The target was a putative quinol monooxygenase from Vibrio, represented by a sequence that may cover only one domain: MSEELTVLVDIHCTPSQFDSALKAVQKCAGLSRKEPGCLRYDVFTSSDYPSTITLVEKWINEVALSAHKEFKHYLDLQTTLERTIESITIEVTKQN

Its site comprised an exposed β-strand and an adjoining helical surface. The starting design against it was an 89-residue minibinder: MSEAAREIVEVAEREGAEEVIDGFLTGEFFRPDEEAMRRVAELPEEAFGARAEEIGPDRYRITMTRRALRELLEIRAELERRARRRAAR

Predicted starting complex, target first:
């Protein structure tokens, strides 16, 4: 029986690069939602935490998440993030 | 690619622990050999401050600065190039 995965990502952007990072994240999110194993891919921002983007993802199993990292939209986002962030935190939780 | 990144590529390939590098980028850590995984996971922390920690049963936290993300992406790309070369033979 496959275990669903919840992924929480906090992206702390360089303030001058926030809009660029957000656009890249939103593009990746739109394409990621089309992946068969993607159950959730939500993007959040908050005025209380400027220059911060939060992702809430849910994947049907480990295979789906592993396949996600091979897509062009995933790789394009990572390339943009390495130019636009100060730091990133990723937490993965298996739910059974 | 930095000298530390090159060393990490060599160690990960030698130990068969290439997926530890992917784990920093995705949060997935699944390995049968915990010793090799532990050694490879420690190198990015020492070199770039990238952290990968188990924070509970099947819960993992990855923290990376910009530099760490850049270096890990370069390491992953090099490991993938090497794997493709092996598969082409």
């Amino acid at each position: 029986m496959s275990e669903e995965l919840t992924v929480l990502v906090d992206i702390h952007c360089t303030p001058s690069q926030f809009d660029s990072a957000l656009k890249a994240v939103q593009k990746c999110a739109g394409l990621s939602r089309k992946e068969p194993g993607c159950l959730r891919y939500d993007v959040f921002t908050s005025s209380d935490y400027p220059s911060t983007i939060t992702l809430v993802e849910k994947w049907i199993n480990e295979v789906a998440l592993s396949a996600h990292k091979e897509f062009k939209h995933y790789l394009d986002l990572q390339t943009t993030l390495e130019r636009t962030i100060e730091s990133i935190t990723i937490e993965v939780t298996k739910q059974n | 690619m930095s000298e530390a990144a090159r060393e990490i590529v060599e160690v990960a390939e030698r130990e068969g622990a290439e997926e530890v590098i992917d784990g920093f980028l995705t949060g997935e850590f699944f390995r049968p050999d915990e010793e090799a995984m532990r050694r490879v996971a420690e190198l990015p922390e020492e070199a770039f401050g990238a952290r990968a920690e188990e924070i509970g049963p099947d819960r993992y936290r990855i923290t990376m600065t910009r530099r760490a993300l850049r270096e890990l992406l370069e390491i992953r790309a090099e490991l993938e190039r090497r794997a493709r070369r092996r598969a082409a033979r």

The binder's second strand paired with target residues Glu86 to Lys94, while its second and fourth helices met the surface from Leu65 to Glu82. All structures, and the consequences of every replacement, were computed rather than measured. Each design was derived from, and compared with, the best so far, termed the incumbent.

## Design 1: Arg76→Gly

Arg76, in the binder's fourth helix, formed a salt bridge with target Glu70 and a hydrogen bond to the Lys69 backbone. Arg76→Gly was predicted to be a large setback. No reliable binding arrangement emerged, perhaps because glycine both removed these links and loosened the helix.

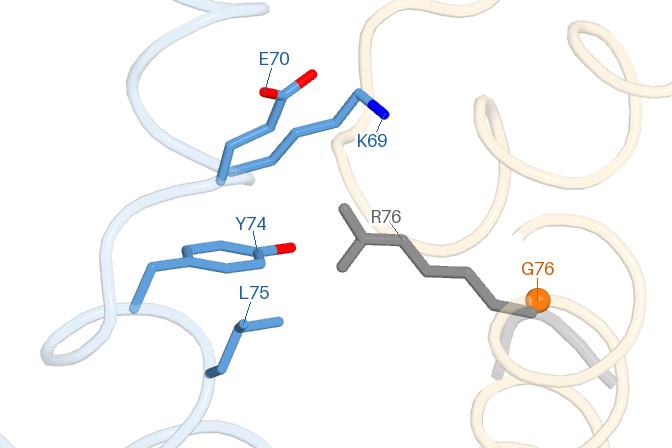
Arg76→Gly beside target Lys69, Glu70, Tyr74 and Leu75, with the old side chain gray, the new residue orange and target residues blue. Throughout, dashed lines are the polar contacts of just the one model drawn; the description keeps to bonds found in a majority of the models.

## Design 2: Ile62→Gln and Arg76→Leu

Leucine replaced the same arginine, and glutamine replaced binder Ile62, whose backbone paired with target Ile90. Under this variant, interaction was expected to be strongly disfavoured. The binder could not be placed with confidence. Either the lost charge or the more polar strand could have been responsible.

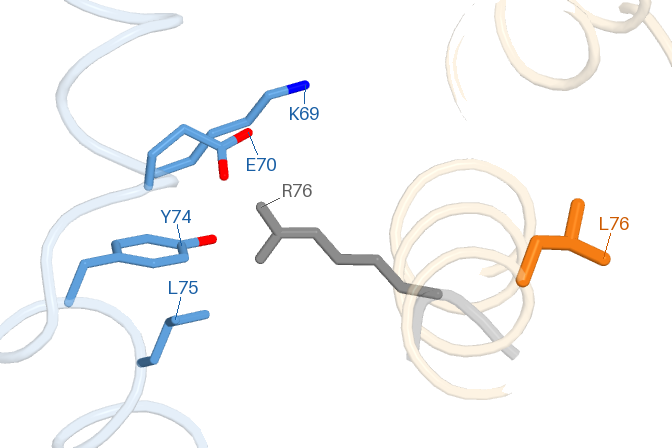
Arg76→Leu, overlaid on the incumbent's pose, near target Lys69, Glu70, Tyr74 and Leu75.

## Design 3: Asp22→Tyr

Asp22, in the binder's second helix, lay against target Lys69 in a salt bridge. Introduced into the binder, Asp22→Tyr gave a severely compromised predicted affinity. The complex was poorly defined; a bulky, neutral ring was presumably a poor substitute for a carboxylate beside lysine.

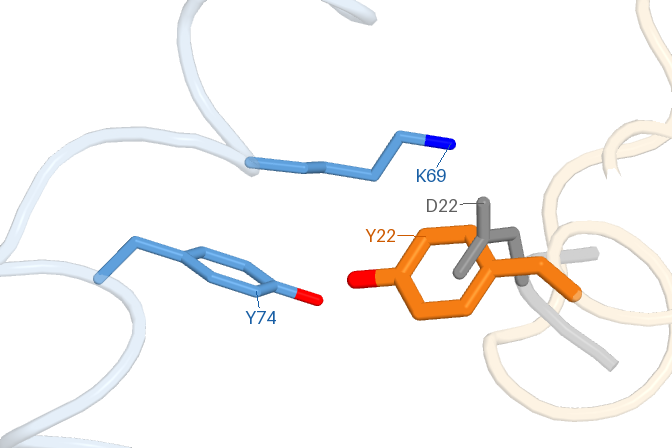
Asp22→Tyr with target Lys69 and Tyr74.

## Design 4: Asp22→Val and Ile55→Leu

Valine replaced that salt-bridging aspartate, while leucine replaced Ile55, which rested on target Glu91 from the binder's first strand. The pair was computed to be a setback.

Leu55 still touched Glu91, but Val22 had no stable partner. Target Lys69 instead hydrogen-bonded with the backbone of binder Thr26 and Gly27 and met Glu28. The binder also lost the Leu25 bond to target Tyr74, Thr26 packing against Lys69, and Glu28 packing against Leu65. The missing salt bridge was the likelier cause, although neither replacement was tested alone.

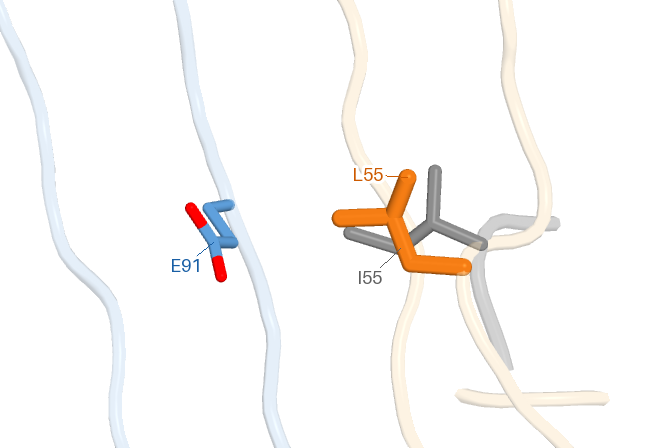
Ile55→Leu beside target Glu91.

## Design 5: Thr63→Val

Thr63, in the binder's pairing strand, only grazed target Ile88 and Thr89. Thr63→Val was predicted to be a major setback. No dependable complex was obtained, and the sparse original contacts did not explain why exchanging a hydroxyl for a methyl group mattered so much.

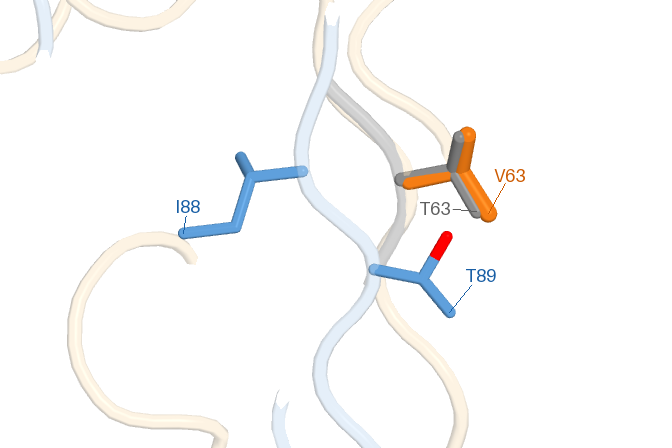
Thr63→Val with target Ile88 and Thr89.

## Design 6: Leu69→Ile

Leu69, in the binder's fourth helix, sat against target Leu81 and Glu82. With Leu69→Ile, modelled interaction was heavily disfavoured. The binder's position became uncertain. Isoleucine branches closer to the backbone, which may have suited neither the helix nor the surface opposite.

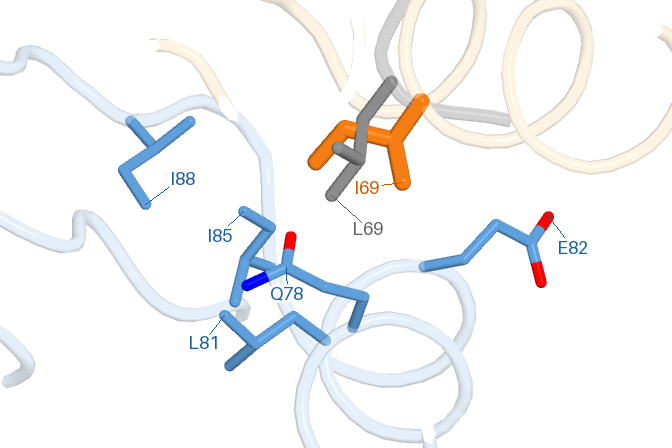
Leu69→Ile among target Gln78, Leu81, Glu82, Ile85 and Ile88.

## Design 7: Asp22→Glu and Thr26→Gly

Binder Asp22 and Thr26 both leaned on target Lys69 from the second helix. Together, Asp22→Glu and Thr26→Gly gave a much lower expected affinity. No clear binding mode remained, although the charge was preserved. The longer acid may have been misaligned, or glycine may have cost packing and helical stability.

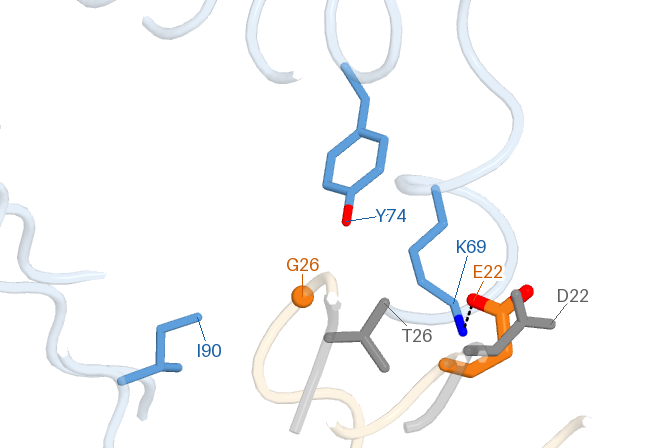
Asp22→Glu and Thr26→Gly near target Lys69, Tyr74 and Ile90.

## Design 8: Arg59→Asn

Arg59, at the start of the binder's pairing strand, lay along target Thr93 and hydrogen-bonded to it. Arg59→Asn was predicted to be an improvement, and this design became the incumbent.

Asn59 merely brushed target Val92 and Thr93. Elsewhere, binder Glu28 gained a salt bridge to Lys69, Arg66 a contact with Arg83, and Arg76 a hydrogen bond to Gln78. Binder Asp22 no longer packed against Lys69, and backbone bonds from Leu25 to target Tyr74 and Asp58 to target Lys94 disappeared. The benefit may therefore have come from a resettling of the whole interface.

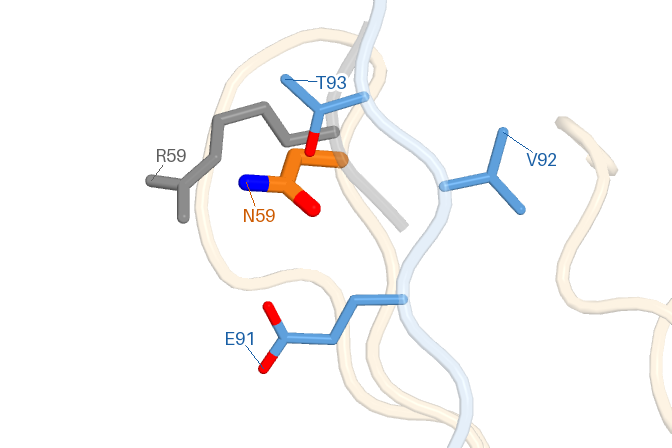
Arg59→Asn opposite target Glu91, Val92 and Thr93.

## Design 9: Thr26→Phe and Gly27→Phe

Binder Thr26 touched target Lys69, and the following loop residue, Gly27, lay just within reach of target Ile90 and Val92. With phenylalanine at both positions, interaction was expected to be sharply disfavoured. The binder had no trustworthy placement. The rings may have crowded the site, or the loop may have needed glycine's flexibility.

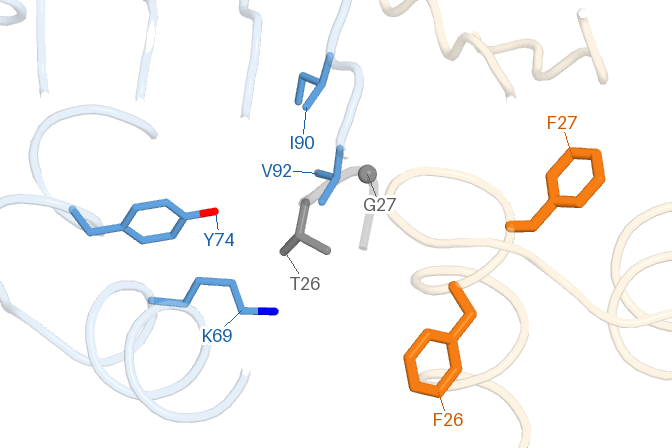
Thr26→Phe and Gly27→Phe, overlaid on the incumbent's pose, with target Lys69, Tyr74, Ile90 and Val92.

## Design 10: Met64→Trp

Binder Met64 met target Ile88 through both backbone pairing and packing. Met64→Trp gave a greatly reduced computed affinity. The interface was unresolved, plausibly because a rigid indole could not fit where flexible methionine had.

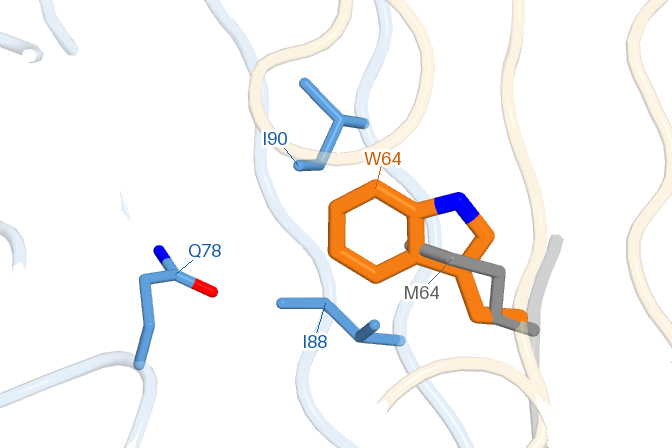
Met64→Trp near target Gln78, Ile88 and Ile90.

## Design 11: Ile62→Trp and Met64→Thr

Binder Ile62 and Met64, on one face of the strand, paired with target Ile90 and Ile88 respectively. Combining Ile62→Trp with Met64→Thr was predicted to be a severe setback. No convincing complex formed. Excess bulk at the first position or lost packing at the second could each have disturbed the pairing.

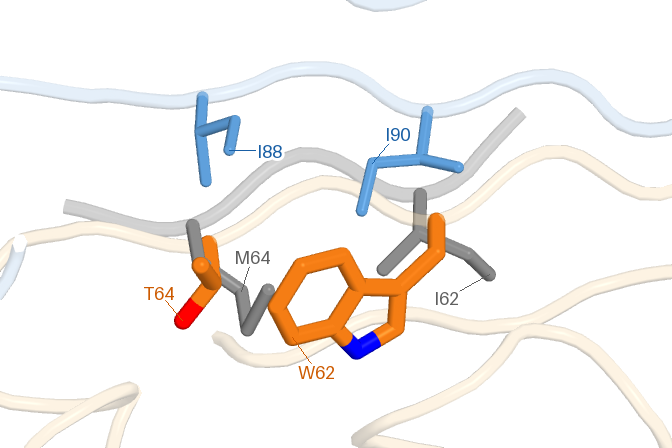
Ile62→Trp and Met64→Thr opposite target Ile88 and Ile90.

## Design 12: Ile62→Val

Binder Ile62 engaged target Ile90 through its backbone. Under the Ile62→Val variant, interaction was predicted to be favoured, and the replacement joined Asn59 in the incumbent. Val62 kept the pairing and also nestled against Ile90. A smaller side chain, still hydrophobic and suited to a strand, probably allowed a closer fit.

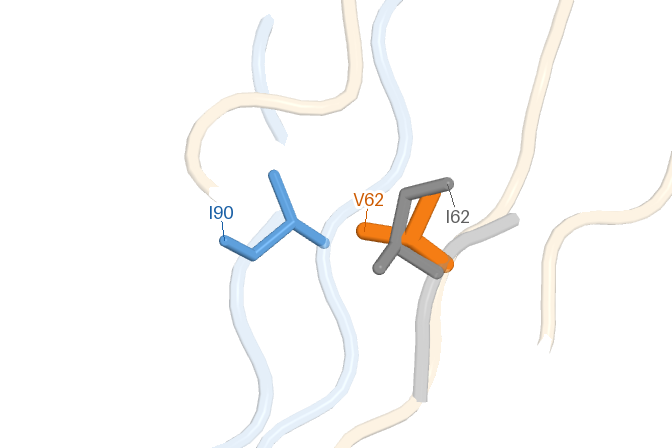
Ile62→Val beside target Ile90.

## Design 13: Leu25→Met

Leu25, in the binder's second helix, made only glancing contact with target Tyr74, Gln78 and Ile90. Leu25→Met left the modelled affinity badly compromised. The binding geometry was uncertain, and such light contacts offered no clear explanation.

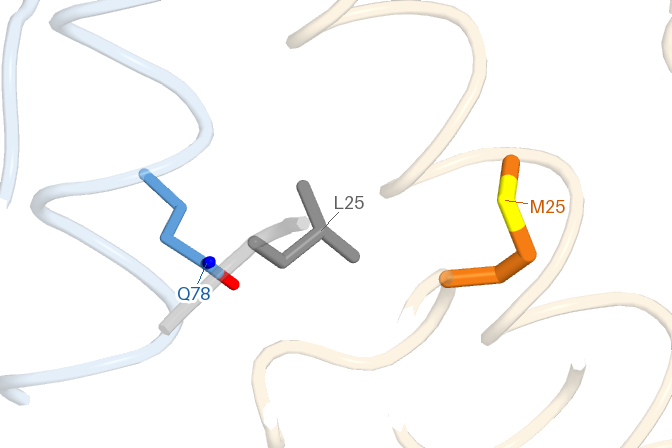
Leu25→Met, overlaid on the incumbent's pose, near target Gln78.

## Design 14: Gly23→Leu and Asn59→Arg

Gly23, in the binder's second helix, had no persistent target contact, whereas Asn59 by now lay against target Thr93 and hydrogen-bonded to it. Gly23→Leu with the reversion Asn59→Arg was computed to be a large setback. No reliable placement was found. The reversion undid an earlier gain, and leucine may have crowded the binder's own fold, but their effects could not be separated.

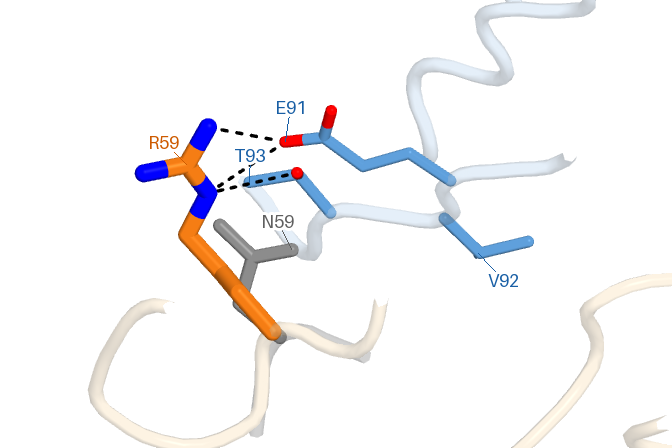
Asn59→Arg with target Glu91, Val92 and Thr93.

## Design 15: Glu28→Asp and Leu69→Phe

The binder's loop residue Glu28 touched target Leu65 and Val92 and formed a salt bridge with Lys69, while binder Leu69 rested on Leu81 and Glu82. Introduced together, Glu28→Asp and Leu69→Phe gave an improved predicted affinity, and both were carried forward.

Asp28 kept the salt bridge and the Leu65 contact, but lost Val92 and approached the like-charged target Glu62. Phe69 retained leucine's partners and added target Gln78 and Ile85. The ring's broader coverage plausibly outweighed any repulsion, although neither replacement could be credited alone.

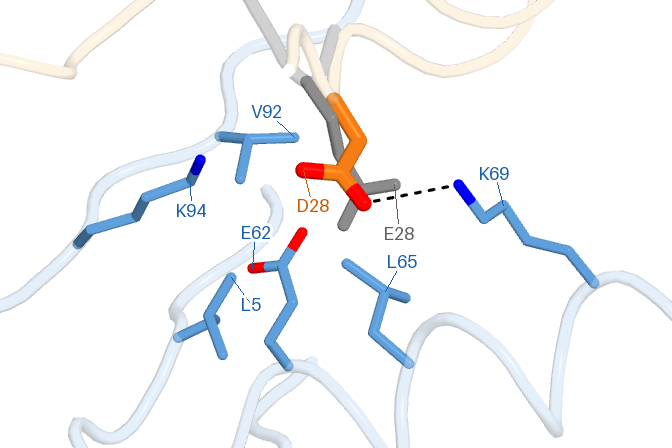
Glu28→Asp among target residues including Glu62, Leu65, Lys69 and Val92.

## Design 16: Asp58→Gln

Asp58, in the loop before the binder's pairing strand, scarcely reached target Lys94. Asp58→Gln was predicted to make little difference, and the incumbent was retained. Gln58 was equally peripheral, suggesting that charge mattered little here.

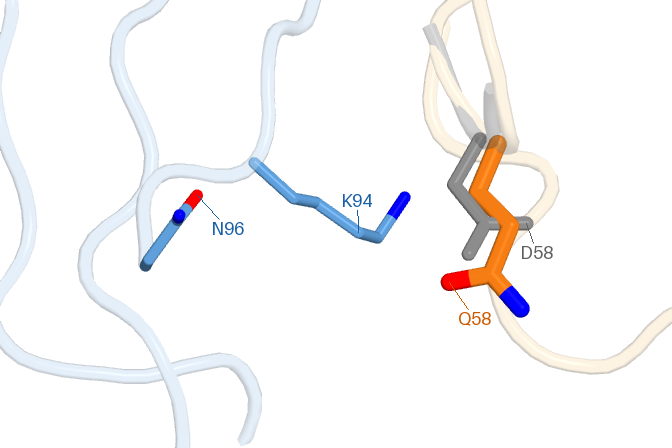
Asp58→Gln near target Lys94 and Asn96.

## The resulting design and the site's preferences

The best design carried Glu28→Asp, Arg59→Asn, Ile62→Val and Leu69→Phe, and was predicted to bind far better than the start. Its sequence was: MSEAAREIVEVAEREGAEEVIDGFLTGDFFRPDEEAMRRVAELPEEAFGARAEEIGPDNYRVTMTRRAFRELLEIRAELERRARRRAAR

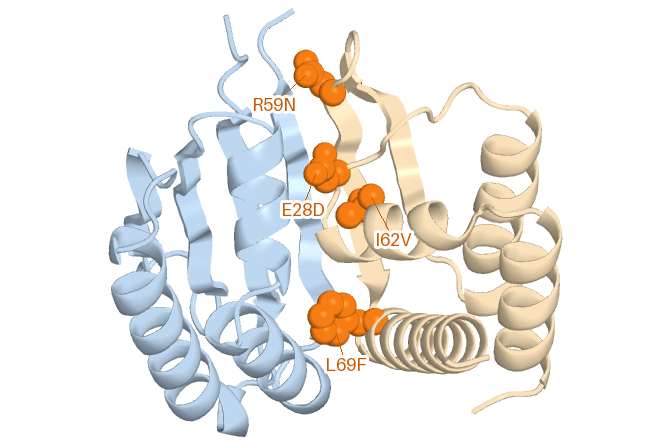
The final complex, with the target pale blue, the binder pale orange and side chains differing from the start as orange spheres.

The predictions favoured a binder that extended the target's sheet, with Tyr60, Val62, Met64 and Arg66 pairing through their backbones with target Val92, Ile90, Ile88 and Glu86. That strand fared best with a small hydrophobic side chain at 62, flexible methionine at 64, asparagine at 59 and threonine at 63, which in the final complex hydrogen-bonded to target Thr89.

On the helical surface, they favoured short acids at binder positions 22 and 28 around target Lys69, phenylalanine at 69 (tested only alongside Asp28) across Gln78 to Ile85, and arginine at 76 reaching Gln78. They argued against tryptophan in the pairing strand, aromatic rings at 22 or jointly at 26 and 27, and glycine in place of helical contact residues. Even the conservative Leu25→Met, Thr63→Val and Leu69→Ile were strongly disfavoured, so chemical similarity alone was a poor guide at this site.